The target is a peptidase S24/S26A/S26B/S26C domain-containing protein from the Sinorhizobium/Ensifer group, possibly just one domain of it, and the binder is a nanobody. All structures and binding changes here come from computation, not measurement.

Target: MNNLLAPVIPAENVLSDKFRVHLVQSDGMEPELRARRDYVLLAPVSSYVGEGVYAIFDGFGTPELFRVTSAFGKGLRLFRDNKHYQEYVLTLEKFEECVVGFVIADIKVKDERFLREVAV

Starting nanobody: QVQLVESGGGLVQAGGSLRLSCAASGFTISNADLYWYRQAPGKEREWVAAILYIFDTTRYADSVKGRFTISRDNAKNTVYLQMNSLKPEDTAVYYCNVDGNYRRSGDIDYWGQGTQVTVSA

A model of the two together, with the target as the first chain:
Amino acid sequence: MNNLLAPVIPAENVLSDKFRVHLVQSDGMEPELRARRDYVLLAPVSSYVGEGVYAIFDGFGTPELFRVTSAFGKGLRLFRDNKHYQEYVLTLEKFEECVVGFVIADIKVKDERFLREVAV
Amino acid sequence: QVQLVESGGGLVQAGGSLRLSCAASGFTISNADLYWYRQAPGKEREWVAAILYIFDTTRYADSVKGRFTISRDNAKNTVYLQMNSLKPEDTAVYYCNVDGNYRRSGDIDYWGQGTQVTVSA
């Protein structure tokens, strides 16, 4: 038995309660992620876990996506791929108050017609 | 312990201006998200404006965008709502609201008692 028949992983195991599919709401991460067309897969985090893209909730609306890097002694630098948006520097404490997820995958939709037929 | 006291309401003609104040005690407004709501007679309370502390940003309901401005004075521990170009449909009791620091306390909603704004045609 050479293991060519790997188990089929049900879709719900990829999208378990721990991971959330998040619709990209704004143009902040364009051109890489298109507003209201593309999705990301979020892992829950409550702190900085290294450079990457994070979902940040500022107290209103829905979470927004930011690239986050070290600002060294100044804390964490948050910025967007769309350069029309300003950058922010947050202390680690403030970042931990607003972080809701870490992007582990981009879901770039190629044909929107089929998404509605698969959705629950 | 937490207290919010609104003031600055009154009667004004359409097209006029008012500035509402919300004095806070028992917490520091610089570390909180602060909101204005309003309730007209026979209607449900509706959100009007927010000032959010994480990015120091403001948000507005579509019905008041461009006419109302929320601001705060951290030294006075006070939130303001500047209301310009007032319309009769802005007539309502205006409430200041703080949503408790969600990281440090249970989600405790604090509301002021409200201030009446009446806009005559």

Numbering is sequential along each chain, not by an antibody scheme. The starting design binds mainly through CDR2. Its Phe55 nestles among target Ile56, Asp58, Phe66, Leu78, Tyr88 and Leu90, a largely hydrophobic patch, and its Ile54 packs alongside. Binder Tyr53 hydrogen-bonds to Lys94 and Glu97 on a target helix, while binder Trp47, Leu52 and Arg59 meet the target's loop residue Phe60. This design is the first reference, and each new one is built on and compared with the best so far.

What does D33E+L52I do in CDR1 and CDR2?

Result: It is predicted to bind much more weakly, with no reliable pose. Binder Asp33 grazes target Asp58 and Gly59, and Leu52 rests on target Phe60. A longer acid or a differently branched side chain may fit this loop poorly.

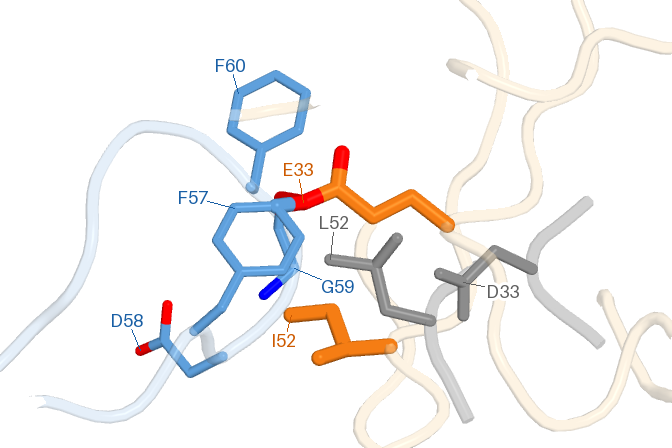
D33E+L52I near target Asp58, Gly59 and Phe60, with old side chains gray, new ones orange and target residues blue. Here and below, any dashes link polar atoms that lie close in one sampled model; only those that persist from model to model count as bonds in the text.

How does G100R+D109N fare in CDR3?

Result: Predicted affinity is higher, and this becomes the reference. Neither position holds a steady contact before or after, but binder Arg103 gains a hydrogen bond to the backbone of target Val99. The effect may be indirect, through loop shape or charge.

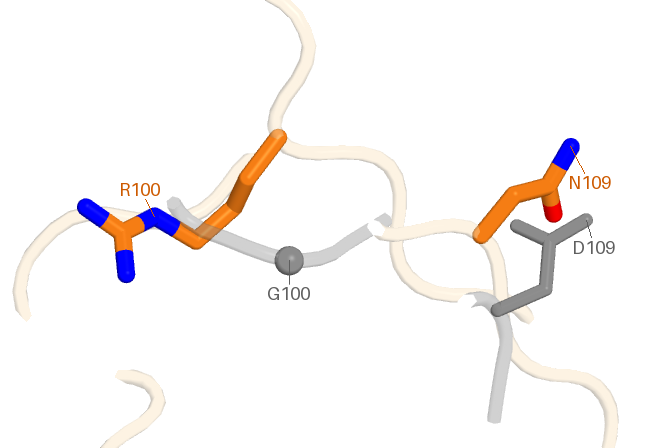
G100R+D109N, with no target residue close enough to draw.

What about D56K+R103W?

Result: The pair is expected to hurt. Binder Arg103 hydrogen-bonds to the backbone of target Val45 and Val99, whereas tryptophan finds no lasting partner. Position 56 makes no steady contact either way. Binder Tyr53 also loses its backbone bond to target Lys94.

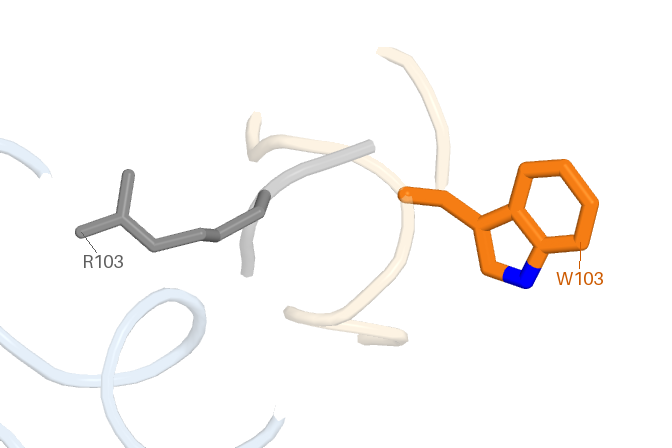
R103W, with the old binder laid onto the new pose and no target residue close enough to draw.

What happens with F55T+Y102P?

Result: Predicted affinity is far lower, and no pose is dependable. Threonine is probably too small to replace binder Phe55 in the hydrophobic patch, and proline removes the Tyr102 ring that lies against target Gly59 and Glu97.

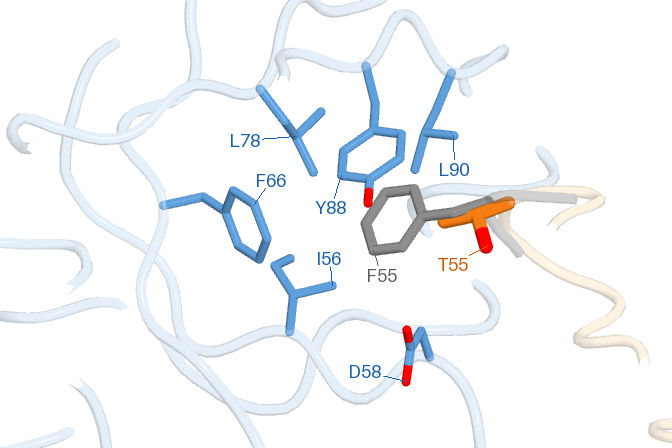
F55T among target Ile56, Asp58, Phe66, Leu78, Tyr88 and Leu90.

And with F55H+Y102W at the same positions?

Result: This design is predicted to bind much more weakly, again without a credible pose. Both residues remain aromatic, but histidine is more polar than phenylalanine and tryptophan bulkier than tyrosine. Either could be responsible.

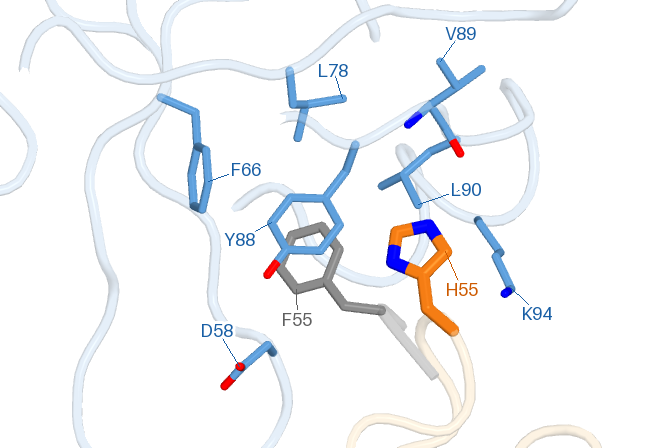
F55H, laid onto the earlier pose, near target Phe66, Leu78, Tyr88 and Leu90.

How does Y35M+Y53R compare?

Result: It is expected to hurt badly, leaving the pose uncertain. Methionine lacks the hydroxyl that lets binder Tyr35 bond to the backbone of target Gly59. Arginine replaces the Tyr53 ring that lies against target Lys94 and Glu97.

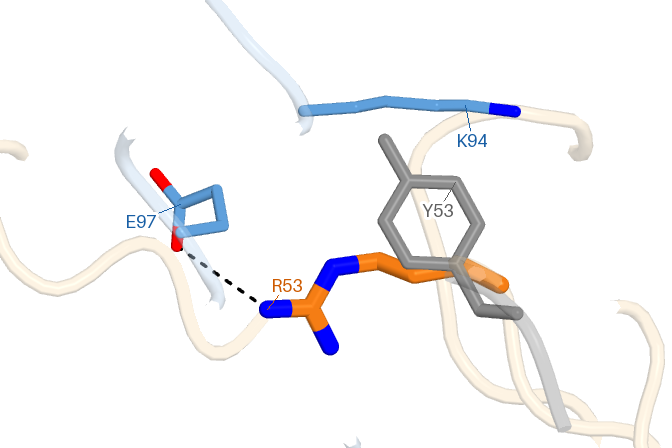
Y53R beside target Lys94 and Glu97.

What follows from Y35P+F55R?

Result: Predicted affinity is much lower, with no trustworthy pose. Proline likewise cannot supply the Tyr35 bond and may distort the binder's backbone. Arginine at 55 would bring a charge into the target's hydrophobic patch.

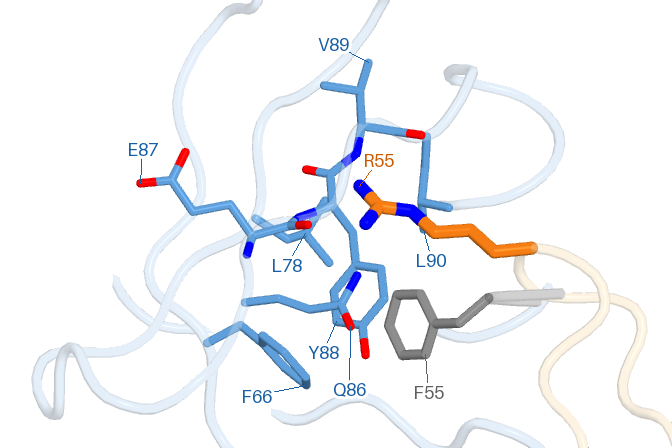
F55R, laid onto the earlier pose, near target Phe66, Leu78, Tyr88 and Leu90.

What does D33N+L52R do?

Result: The design is predicted to bind far more weakly and settles into no clear pose. It removes an acid near target Asp58 and adds a base beside target Phe60. Without modelled contacts, the cause stays open.

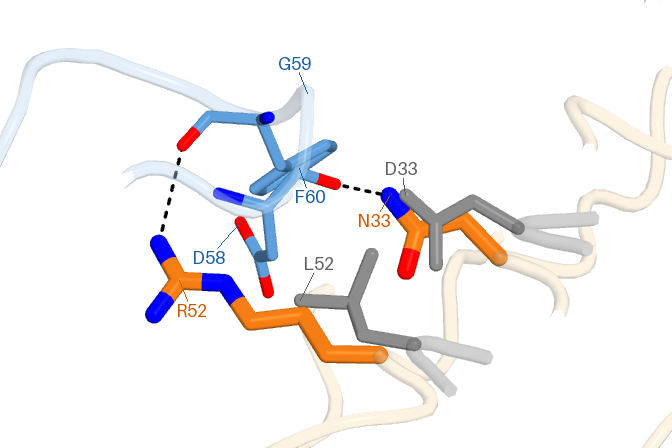
D33N+L52R near target Asp58, Gly59 and Phe60.

How does CDR3 respond to D99N+R103P?

Result: The pair is expected to help and is carried forward. Binder Pro103 gives up arginine's hydrogen bonds and packs against target Cys98, while position 99 stays out of contact. Binder Arg100 now forms a salt bridge with target Glu97, Tyr102 moves from target Glu97 to Phe57, and Arg104 reaches target Ser46. The loop seems to sit in a more favorable shape.

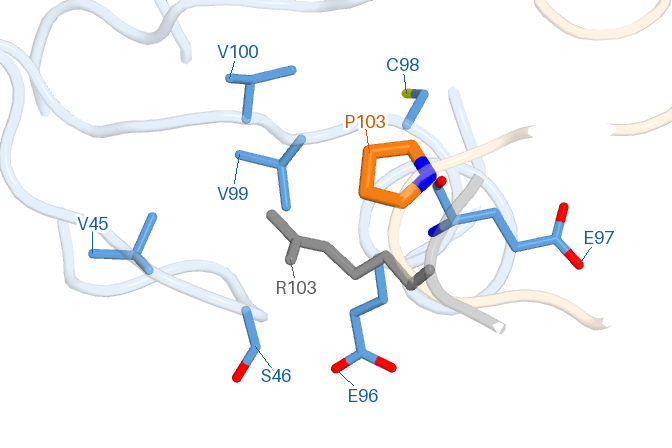
R103P near target Val45, Ser46, Glu97, Cys98 and Val99.

What about L52R+D56W in CDR2?

Result: Predicted affinity is lower. Binder Arg52 keeps the contact with target Phe60 and adds a salt bridge to target Asp58, while Trp56 packs on target Lys94, which aspartate only brushed. These gains do not explain the outcome, though burying a charge can cost more than its salt bridge repays.

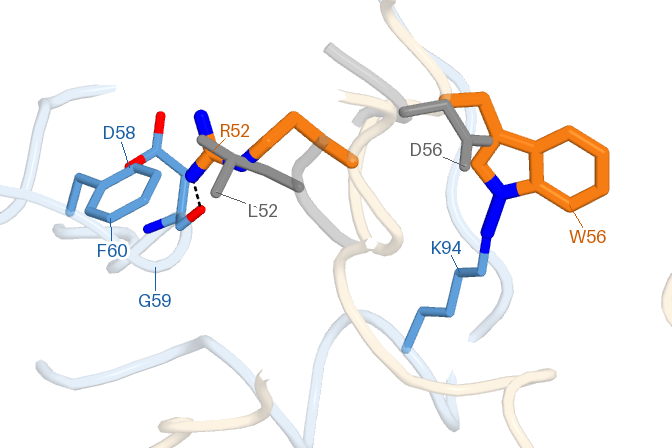
L52R+D56W near target Asp58, Phe60 and Lys94.

Does N101Q+Y102F make a difference?

Result: It is predicted to bind more weakly. Binder Tyr102 lies along target Phe57, Asp58 and Gly59 and hydrogen-bonds to the Asp58 backbone. Phenylalanine, lacking the hydroxyl, shifts to target Glu97, which loses its bonds to binder Tyr53 and Arg100. The hydroxyl may position the ring, though the substitution at 101, on the fringe of the interface, could contribute.

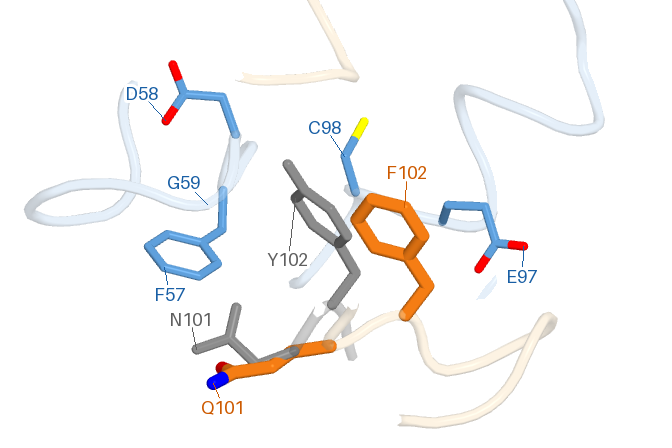
N101Q+Y102F near target Phe57, Asp58, Gly59 and Glu97.

What does G106P+D107Y do further along CDR3?

Result: Predicted affinity is higher, making this the reference. Neither position touches the target steadily, and packing by binder Pro103 and Arg104 on target Cys98 and Val99 is lost. Contacts do not account for the gain, but proline in place of glycine may stiffen the loop.

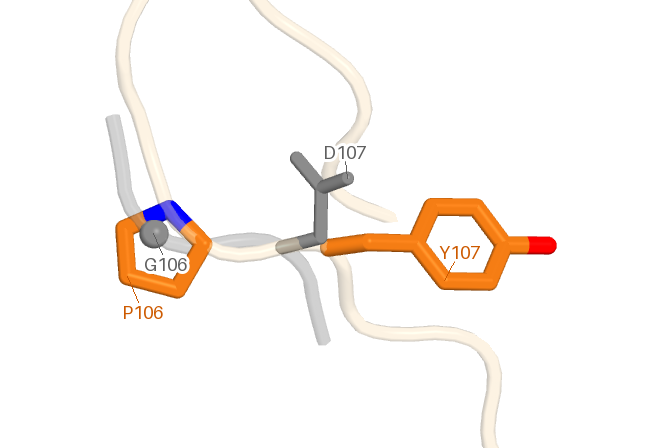
G106P+D107Y, with no target residue close enough to draw.

How does D33T+I54V fare?

Result: The pair is expected to hurt. Valine keeps binder Ile54's packing on target Asp58, Leu90 and Cys98 but loses the backbone bond to target Lys94, and binder Phe55 slips off target Ile56. Thr33 makes no steady contact. The shorter residue at 54 may seat CDR2 less snugly.

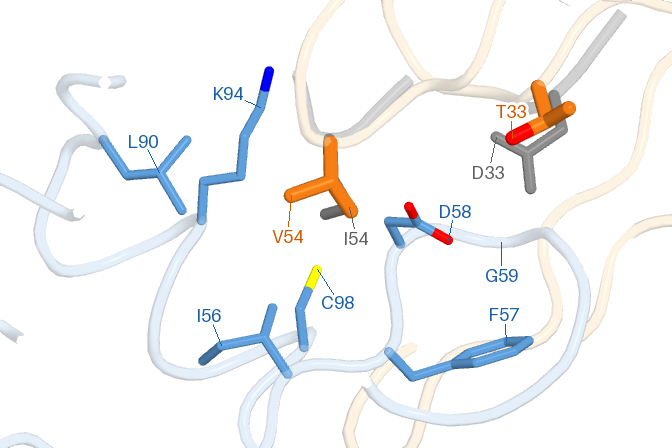
D33T+I54V near target Asp58, Leu90, Lys94 and Cys98.

What comes of Y53R+P103L?

Result: Predicted affinity is about the same, and the reference stays. Binder Arg53 keeps the backbone bond to target Lys94 and forms a salt bridge with target Glu97, but sits near Lys94's positive charge, so the effects may cancel. Leu103, like proline here, only skims the target. This tolerance casts suspicion on Y35M in the earlier pairing, although the background differs.

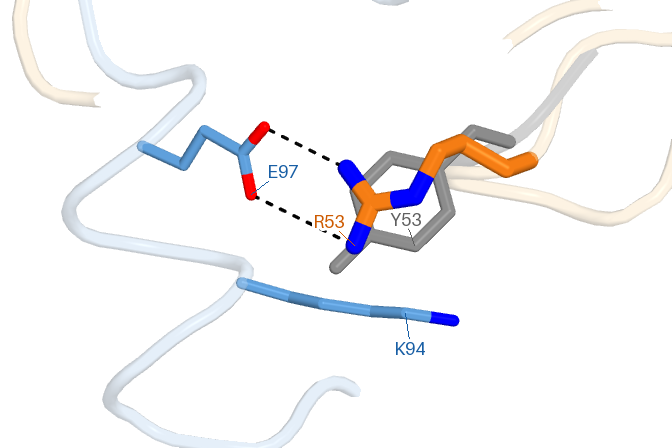
Y53R beside target Lys94 and Glu97.

What about D33K+T57Y?

Result: This design is predicted to bind much more weakly. Binder Lys33 packs against target Gly59 and bonds to its backbone, where aspartate hardly reached. Position 57 just grazes target Tyr88 before and after. The contacts offer no explanation, but every design replacing binder Asp33 has fallen behind.

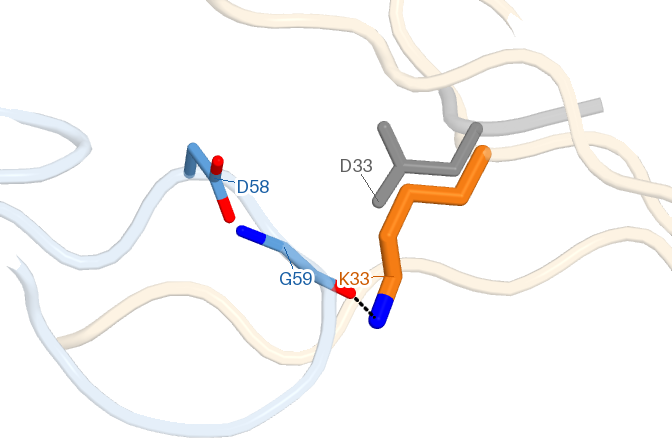
D33K beside target Asp58 and Gly59.

How does F55Y+Y102D compare?

Result: Predicted affinity is far lower, with no convincing pose. Tyrosine at 55 adds a hydroxyl to the target's hydrophobic patch. Aspartate at 102 removes the ring lying along the target's loop and would put an acid near target Asp58.

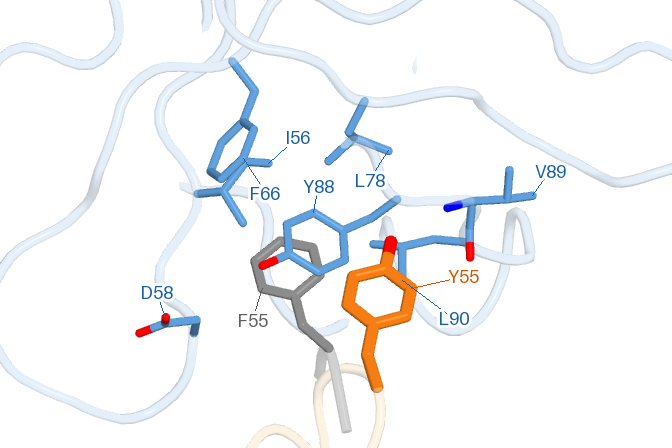
F55Y, laid onto the earlier pose, near target Ile56, Phe66, Leu78, Tyr88 and Leu90.

What does A32L+L52Y do?

Result: It is predicted to bind more tightly and becomes the reference. Binder Tyr52 covers target Gly59 as well as Phe60, plausibly because a flat ring suits the exposed backbone at glycine. Leu32 has no steady contact, though an indirect role is possible. Binder Pro103 regains target Cys98, while Tyr35 loses its bond to target Gly59.

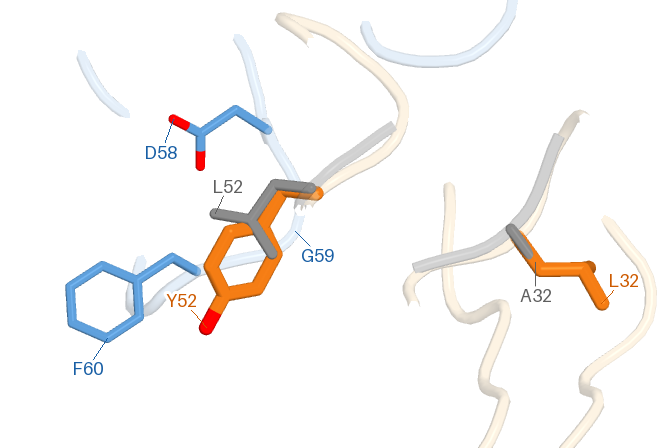
A32L+L52Y near target Asp58, Gly59 and Phe60.

What happens with F55L+P103R?

Result: The pair is expected to hurt. Binder Leu55 still touches target Asp58, Tyr88 and Leu90 but no longer reaches Phe66 or Leu78. Binder Arg103 trades target Cys98 for backbone bonds to Glu97 and Val99, which apparently do not make up for an underfilled patch.

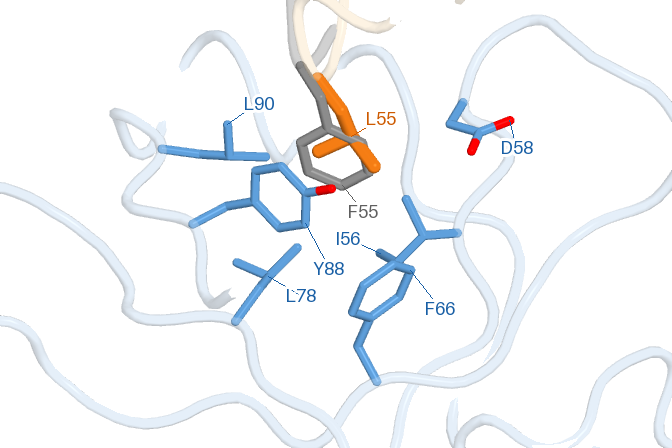
F55L among target Asp58, Phe66, Leu78, Tyr88 and Leu90.

The best design carries A32L+L52Y+D99N+G100R+R103P+G106P+D107Y+D109N. It is predicted to bind much more tightly than the start, with a confidently modelled interface.

Final nanobody: QVQLVESGGGLVQAGGSLRLSCAASGFTISNLDLYWYRQAPGKEREWVAAIYYIFDTTRYADSVKGRFTISRDNAKNTVYLQMNSLKPEDTAVYYCNVNRNYPRSPYINYWGQGTQVTVSA

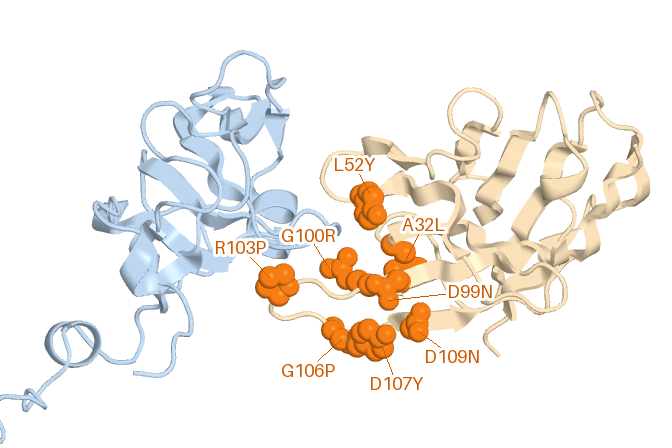
The final complex, with the target pale blue, the binder pale orange and side chains that differ from the start as orange spheres.

The predictions favor a binder anchored by CDR2: phenylalanine at 55 reaching target Phe66, Leu78, Tyr88 and Leu90, isoleucine at 54 beside it, and tyrosine at 52 over target Gly59 and Phe60. Position 53 suits a hydrogen-bond donor for target Glu97, either tyrosine or apparently arginine. In CDR3 they favor Arg100 pairing with target Glu97, Tyr102 bonding to the target's Asp58 backbone, and Arg104 bonding to the backbone of target Glu96 and Val99, perhaps steadied by prolines at 103 and 106.

They disfavor smaller, more polar or charged residues at binder position 55, arginine at 52, and replacing Asp33, Tyr35 or Tyr102. Since substitutions always came in pairs, each of these preferences is an inference, and an added salt bridge or hydrogen bond is no guarantee of higher predicted affinity.